Side-chain swaps in a minibinder against an Actinomycetota metallopeptidase family protein

The target, a metallopeptidase family protein or possibly one domain of it: MTHLSREQFEDAVGEALDGVPQRFLDRLDNVVFQVEDEPSPEQLAQACVAHGEGELLGLYVGIALPDRGEGYGWGALPDQIFLFSGPIQRLSHSREQVIEQIRVTLLHEIGHYFGLDDARLHELGWG

The starting binder, 64 residues long: MREKLPIRLRLTFYDPDGEPYSDWFRGDIPGDATEEEKEEALSKVINFIEVAFNEFIEQVKKKQ

Structure prediction before any mutation:
Amino acid sequence: MTHLSREQFEDAVGEALDGVPQRFLDRLDNVVFQVEDEPSPEQLAQACVAHGEGELLGLYVGIALPDRGEGYGWGALPDQIFLFSGPIQRLSHSREQVIEQIRVTLLHEIGHYFGLDDARLHELGWG
Amino acid sequence: MREKLPIRLRLTFYDPDGEPYSDWFRGDIPGDATEEEKEEALSKVINFIEVAFNEFIEQVKKKQ
Repeated sequence: MTHLSREQFEDAVGEALDGVPQRFLDRLDNVVFQVEDEPSPEQLAQACVAHGEGELLGLYVGIALPDRGEGYGWGALPDQIFLFSGPIQRLSHSREQVIEQIRVTLLHEIGHYFGLDDARLHELGWG
Repeated sequence: MREKLPIRLRLTFYDPDGEPYSDWFRGDIPGDATEEEKEEALSKVINFIEVAFNEFIEQVKKKQ
């Protein structure tokens, strides 16, 4: 695993975001990306822990784009994409691997925003 | 066809030790937005600031 300071990890998030194709980022509406050290028990439960193995690297919480109804948009709270710095750093052995892991995680969670399931994301190589 | 303008925000709070706590927002607005559409987009930006601020306060509390 690697030991980035919080500032270094946030810089890595910025670099990873720059590496996501703009066509995906430009299509996001009302989404916030947030960094937390570790997932909470509630976040682990939201990730549908039926399998329970491994670490949670990211989490999408919100109303995926295909599921948004006519009432969405007025005063709506942002959808959230969480990145968990502890898990990500435990899987990484260098700063460059941290950036790549964040990028893969971002693509995975952005995929959920667009309504793709885990099997489809795996087929696309998005985690 | 209505062009969409991306809204890209980064908000960084610093704790007393100088540690950064950043949040990144992505949204959009039509280039020819009506007043109602501008108000709607603004409400989303305001909600983002509230979420980011509350998380920052909670994270700083955990360090004490």

The site centred on a target strand running from N30 to E36. On one side lay target helices carrying E10, V13, L17 and L25, and on the other a loop from Y72 to P78. The binder paired its second strand with the target strand and laid its helix against the loop. All structures and binding effects here were computed rather than measured, and could be mistaken. Each round altered the template, meaning the best design so far, beginning with the starting binder.

For E36V in round 1, the predicted binding verdict was neutral. Binder E36, on the helix, had no steady partner, and valine only grazed target W74. The swap was not kept.

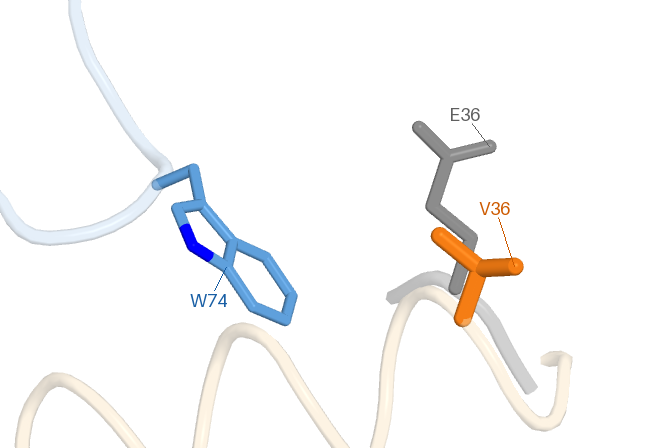
E36V beside target W74, with the old side chain gray, the new one orange and the target blue. Each close-up shows one of several predicted models, with close polar atoms joined by dashes; the text follows the consensus of the predictions, so the two can differ.

In round 2, W24F/N47W was predicted to strongly disfavor complex formation. Binder W24, on the second strand, had rested against target E10, V13, L17 and F33, while N47, on the helix, hydrogen-bonded to the backbone of target G75 and A76. The variant could not be placed reliably on the target, and neither swap could be blamed alone.

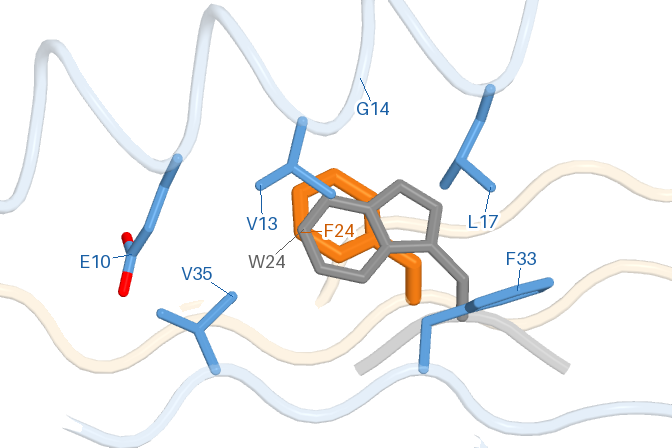
W24F among target E10, V13, L17 and F33.

Round 3 brought G31K/E58K, a predicted improvement. Binder loop position 31 made no steady contact before or after, whereas helix position 58, previously unengaged, gained a salt bridge to target E36. Less negative charge near an acidic surface may have helped, though the swaps were not tested separately. Both entered the template.

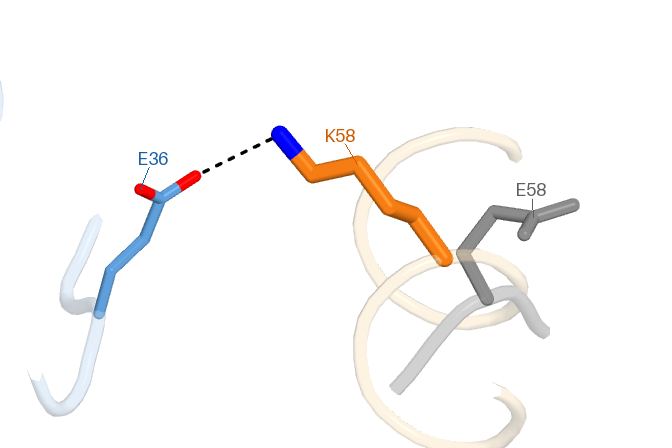
E58K beside target E36.

Looking at F25L in round 4, the computed verdict was unfavorable. Leucine kept this strand position's contact with target N30, but binder R8 lost its salt bridge to target D26, and binder N47 its hydrogen bond to target G75. The ring may have braced the surrounding interface.

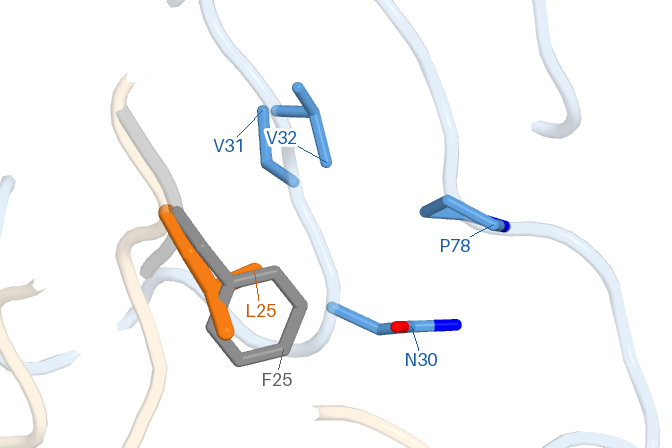
F25L with target N30, V31, V32 and P78.

F25V, in round 5, was expected to weigh heavily against complex formation. Valine left target N30 and only brushed V31, while neighbouring binder R26 lost its backbone bond to target N30 and its contact with L28. The penalty grew as the side chain shrank, suggesting that bulk here supported the strand pairing. F25 stayed.

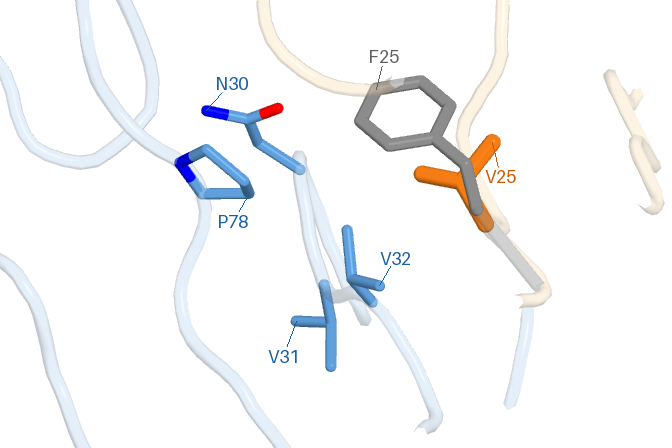
F25V with target N30, V31, V32 and P78.

Round 6 tried G27P/V51N, a large predicted impairment. Binder G27 had lightly touched target L28, D29 and N30, and V51, on the helix, had leaned on target P78. No dependable binding arrangement emerged. Proline could have distorted the strand, or asparagine could have spoiled a nonpolar contact.

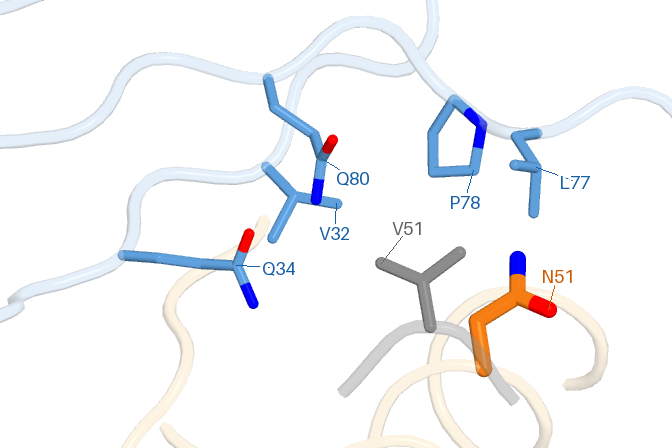
V51N with target V32, Q34, L77, P78 and Q80.

For R10Y/W24I in round 7, the modelled verdict was strongly unfavorable. Binder R10, on the first strand, had formed a salt bridge with target E10, and W24 had reached across target V13, L17, F33 and V35. With the charge and the broad ring both gone, the binder's placement became uncertain.

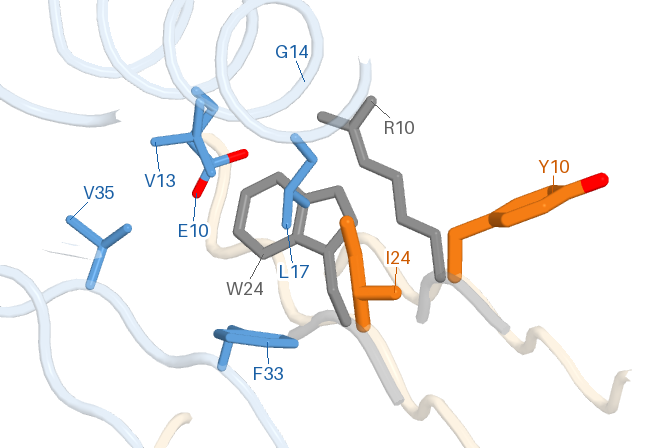
R10Y/W24I laid onto the template's pose, with target E10, V13, L17, F33 and V35.

In round 8, K44E was predicted to sharply disfavor the complex. Binder K44, on the helix, had paired with target D29 and touched N30 and G73. Glutamate still reached N30 but set a negative charge beside D29, making repulsion the likely cause. The binder's salt bridges to target E10 and E36 also disappeared.

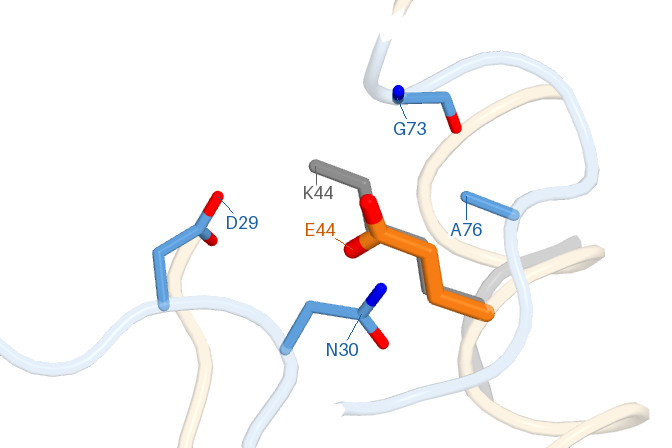
K44E with target D29, N30, G73 and A76.

K58L in round 9 was a predicted wash, and lysine stayed. Leucine gave up the salt bridge to target E36 and found no other partner. That bridge therefore seemed dispensable, and the gain in round 3 may have come from removing binder E58 or from G31K.

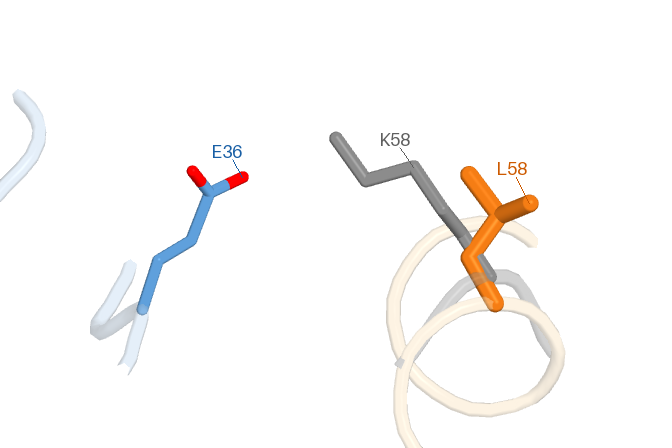
K58L beside target E36.

Looking at W24V/E55L in round 10, the computed verdict was heavily unfavorable. Binder E55 had lain against target Q34 and the like-charged E36, so leucine might have eased a repulsion. Valine, however, offered far less surface than tryptophan to the patch around target V13, L17 and F33. No convincing complex was modelled, and the two effects could not be separated.

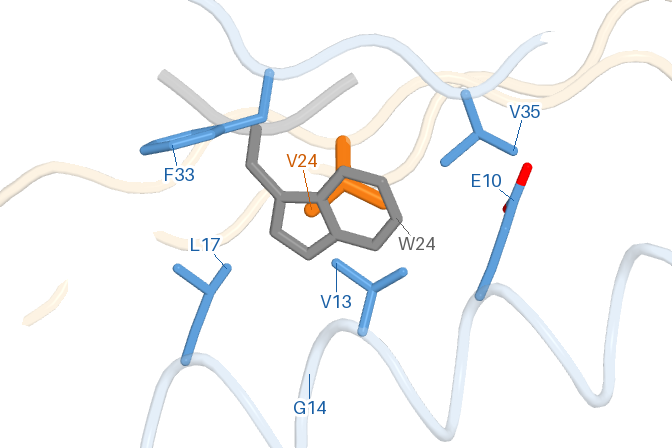
W24V among target E10, V13, L17, F33 and V35.

N47F, in round 11, was expected to greatly hinder complex formation. Binder N47 had touched target L77 and hydrogen-bonded to the backbone of G75 and A76. Phenylalanine has no polar group to offer that loop, which may explain why the variant found no reliable position.

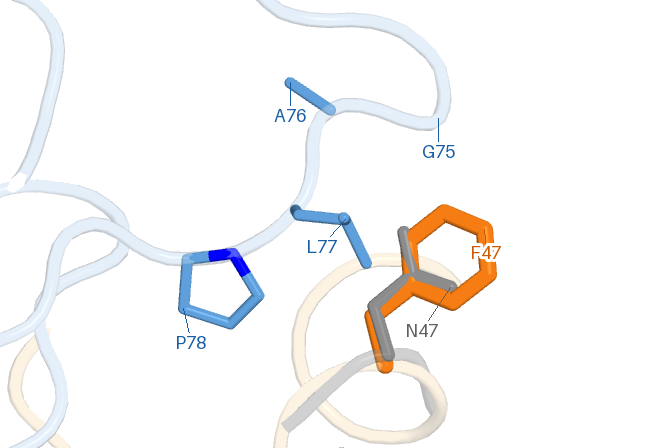
N47F with target G75, A76, L77 and P78.

Round 12 brought R26F, a modelled improvement. Binder R26 had touched target L28 while its backbone paired with N30 and V31. Phenylalanine preserved all of this and also reached target L17, L25 and F33. That hydrophobic cluster apparently suited a ring better than a charged side chain, and F26 joined the template.

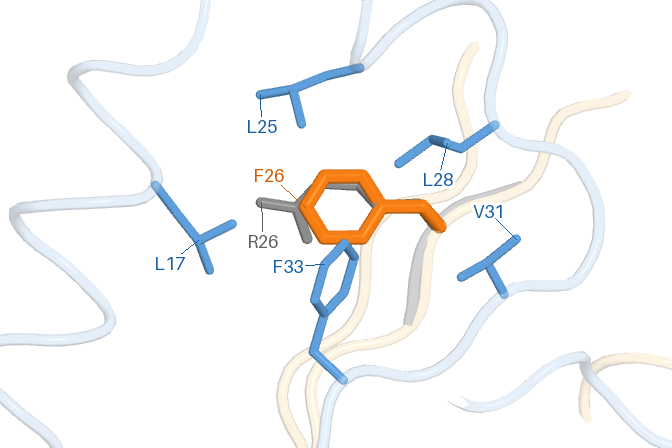
R26F among target L17, L25, L28, V31 and F33.

For F26Y in round 13, the predicted verdict was neutral. Tyrosine met the same target residues and kept the backbone pairing, so its hydroxyl seemed tolerated without adding anything. The template retained F26.

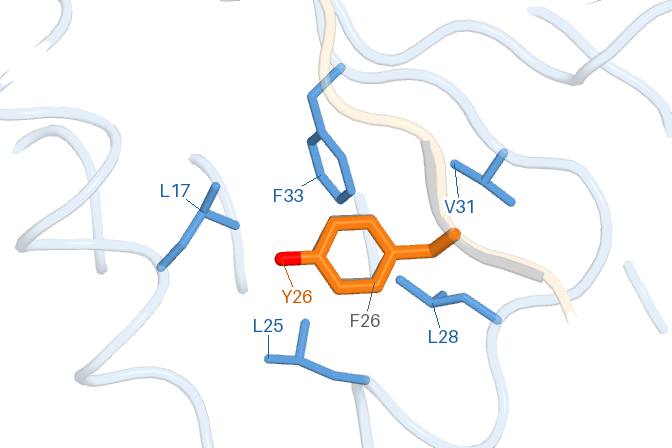
F26Y among target L17, L25, L28, V31 and F33.

In round 14, G27S was computed to favor complex formation. Where glycine had only skimmed the target, serine hydrogen-bonded to target D29 and the backbone of N30, and binder F25 gained contact with target V31. A small polar side chain plausibly secured this end of the paired strand. S27 was carried forward.

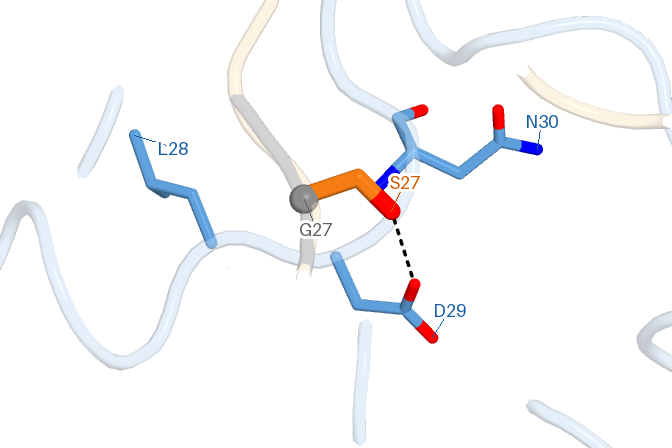
G27S with target L28, D29 and N30.

Round 15 tried F26Y/S27H, a predicted impairment. Histidine kept serine's hydrogen bonds and pressed against target N30, but binder Y26 fell short of target L17, and binder K44 lost its salt bridge to target D29. Since F26Y alone had been neutral on the previous template, crowding by histidine, or by the pair, was a reasonable suspicion.

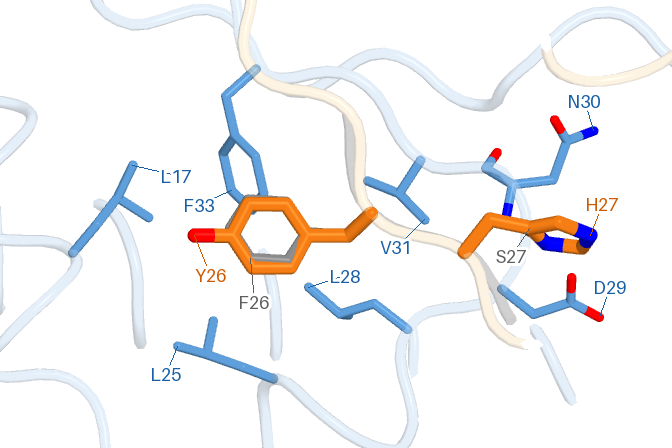
F26Y/S27H with target L17, L25, L28, D29, N30 and F33.

Looking at R10E in round 16, the modelled verdict was neutral. Binder position 10 lost its salt bridge to target E10 and made no steady contact in its place. Tolerance of a full charge reversal suggested that this bridge contributed little. R10 stayed.

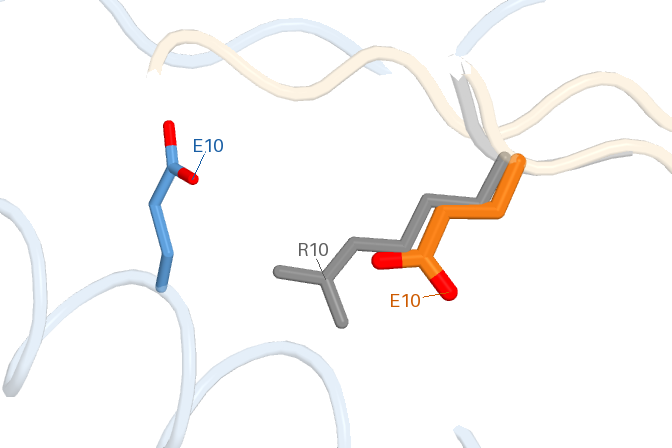
Binder swap R10E beside target E10.

D23A/F48E, in round 17, was predicted to strongly disfavor binding. On the strand, alanine reduced a hydrogen bond with target Q34 to simple contact. On the helix, where F48 had covered target V32, glutamate lay against N30, V32 and P78. Binder F25 also lost target N30 and V31, and binder F26 lost target L17. A charge on a largely nonpolar surface was a plausible cost, though neither swap was isolated.

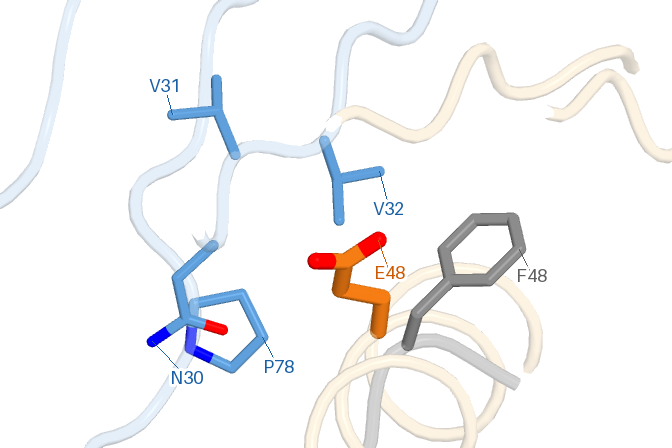
F48E with target N30, V31, V32 and P78.

N47Y in round 18 was a computed wash and was not kept. Tyrosine traded asparagine's hydrogen bonds to the loop backbone for packing against target G75 and L77. The contacts did not explain why it fared so differently from phenylalanine. Its hydroxyl may have suited the loop, or the newer template may have been more forgiving.

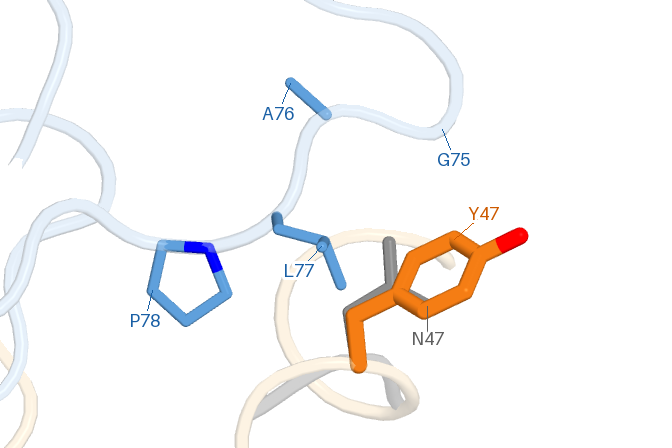
N47Y with target G75, A76, L77 and P78.

For Y21K/W24V in round 19, the predicted verdict was strongly unfavorable. Binder Y21, early in the second strand, had rested on target R6, and W24 had covered the patch around target V13, L17 and F33. As with every variant lacking W24, no trustworthy placement emerged, although a second swap was always present.

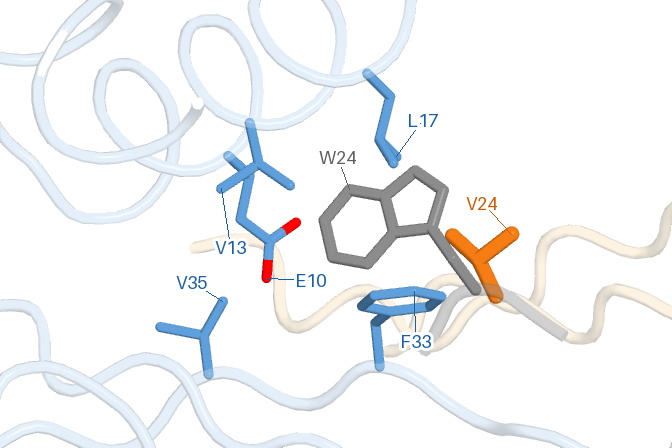
W24V laid onto the template's pose, with target E10, V13, L17, F33 and V35.

The best design in the series was the template from round 14. It carried R26F/G27S/G31K/E58K and was predicted to bind far better than the start, with a confidently modelled interface.

Its sequence: MREKLPIRLRLTFYDPDGEPYSDWFFSDIPKDATEEEKEEALSKVINFIEVAFNEFIKQVKKKQ

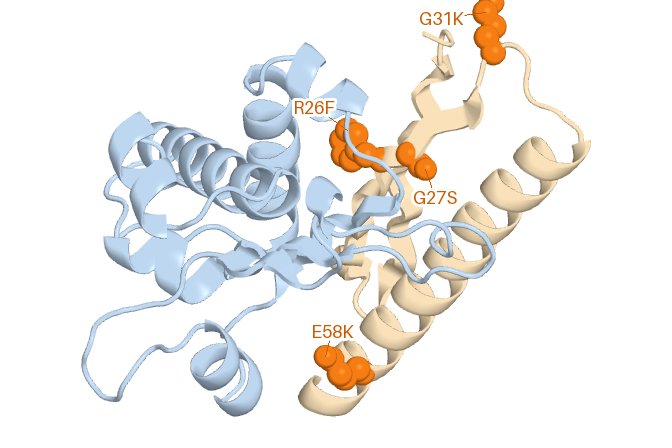
The whole final complex, with the target pale blue, the binder pale orange and the side chains of R26F/G27S/G31K/E58K as orange spheres.

The predictions favored a binder strand that paired its backbone with target N30, V31 and F33 and carried a run of aromatic side chains. These were tryptophan at 24 against target V13, L17 and F33, phenylalanine at 25 beside target N30 and V31, and phenylalanine or tyrosine at 26 against target L17, L25, L28 and F33. A small hydrogen-bonding serine suited position 27. On the binder helix, they favored a positive charge at 44 facing target D29, and asparagine at 47 against the loop, with tyrosine tolerated. Nonpolar F48 and V51 appeared worth keeping over target V32 and P78, though their evidence, like that for W24, came only from paired swaps.

The salt bridges from binder positions 10 and 58 seemed optional. The predictions argued against smaller side chains at 24 or 25, an acid at 44 and phenylalanine at 47, and, less certainly, against proline or histidine at 27 and charged or polar replacements at 48 and 51.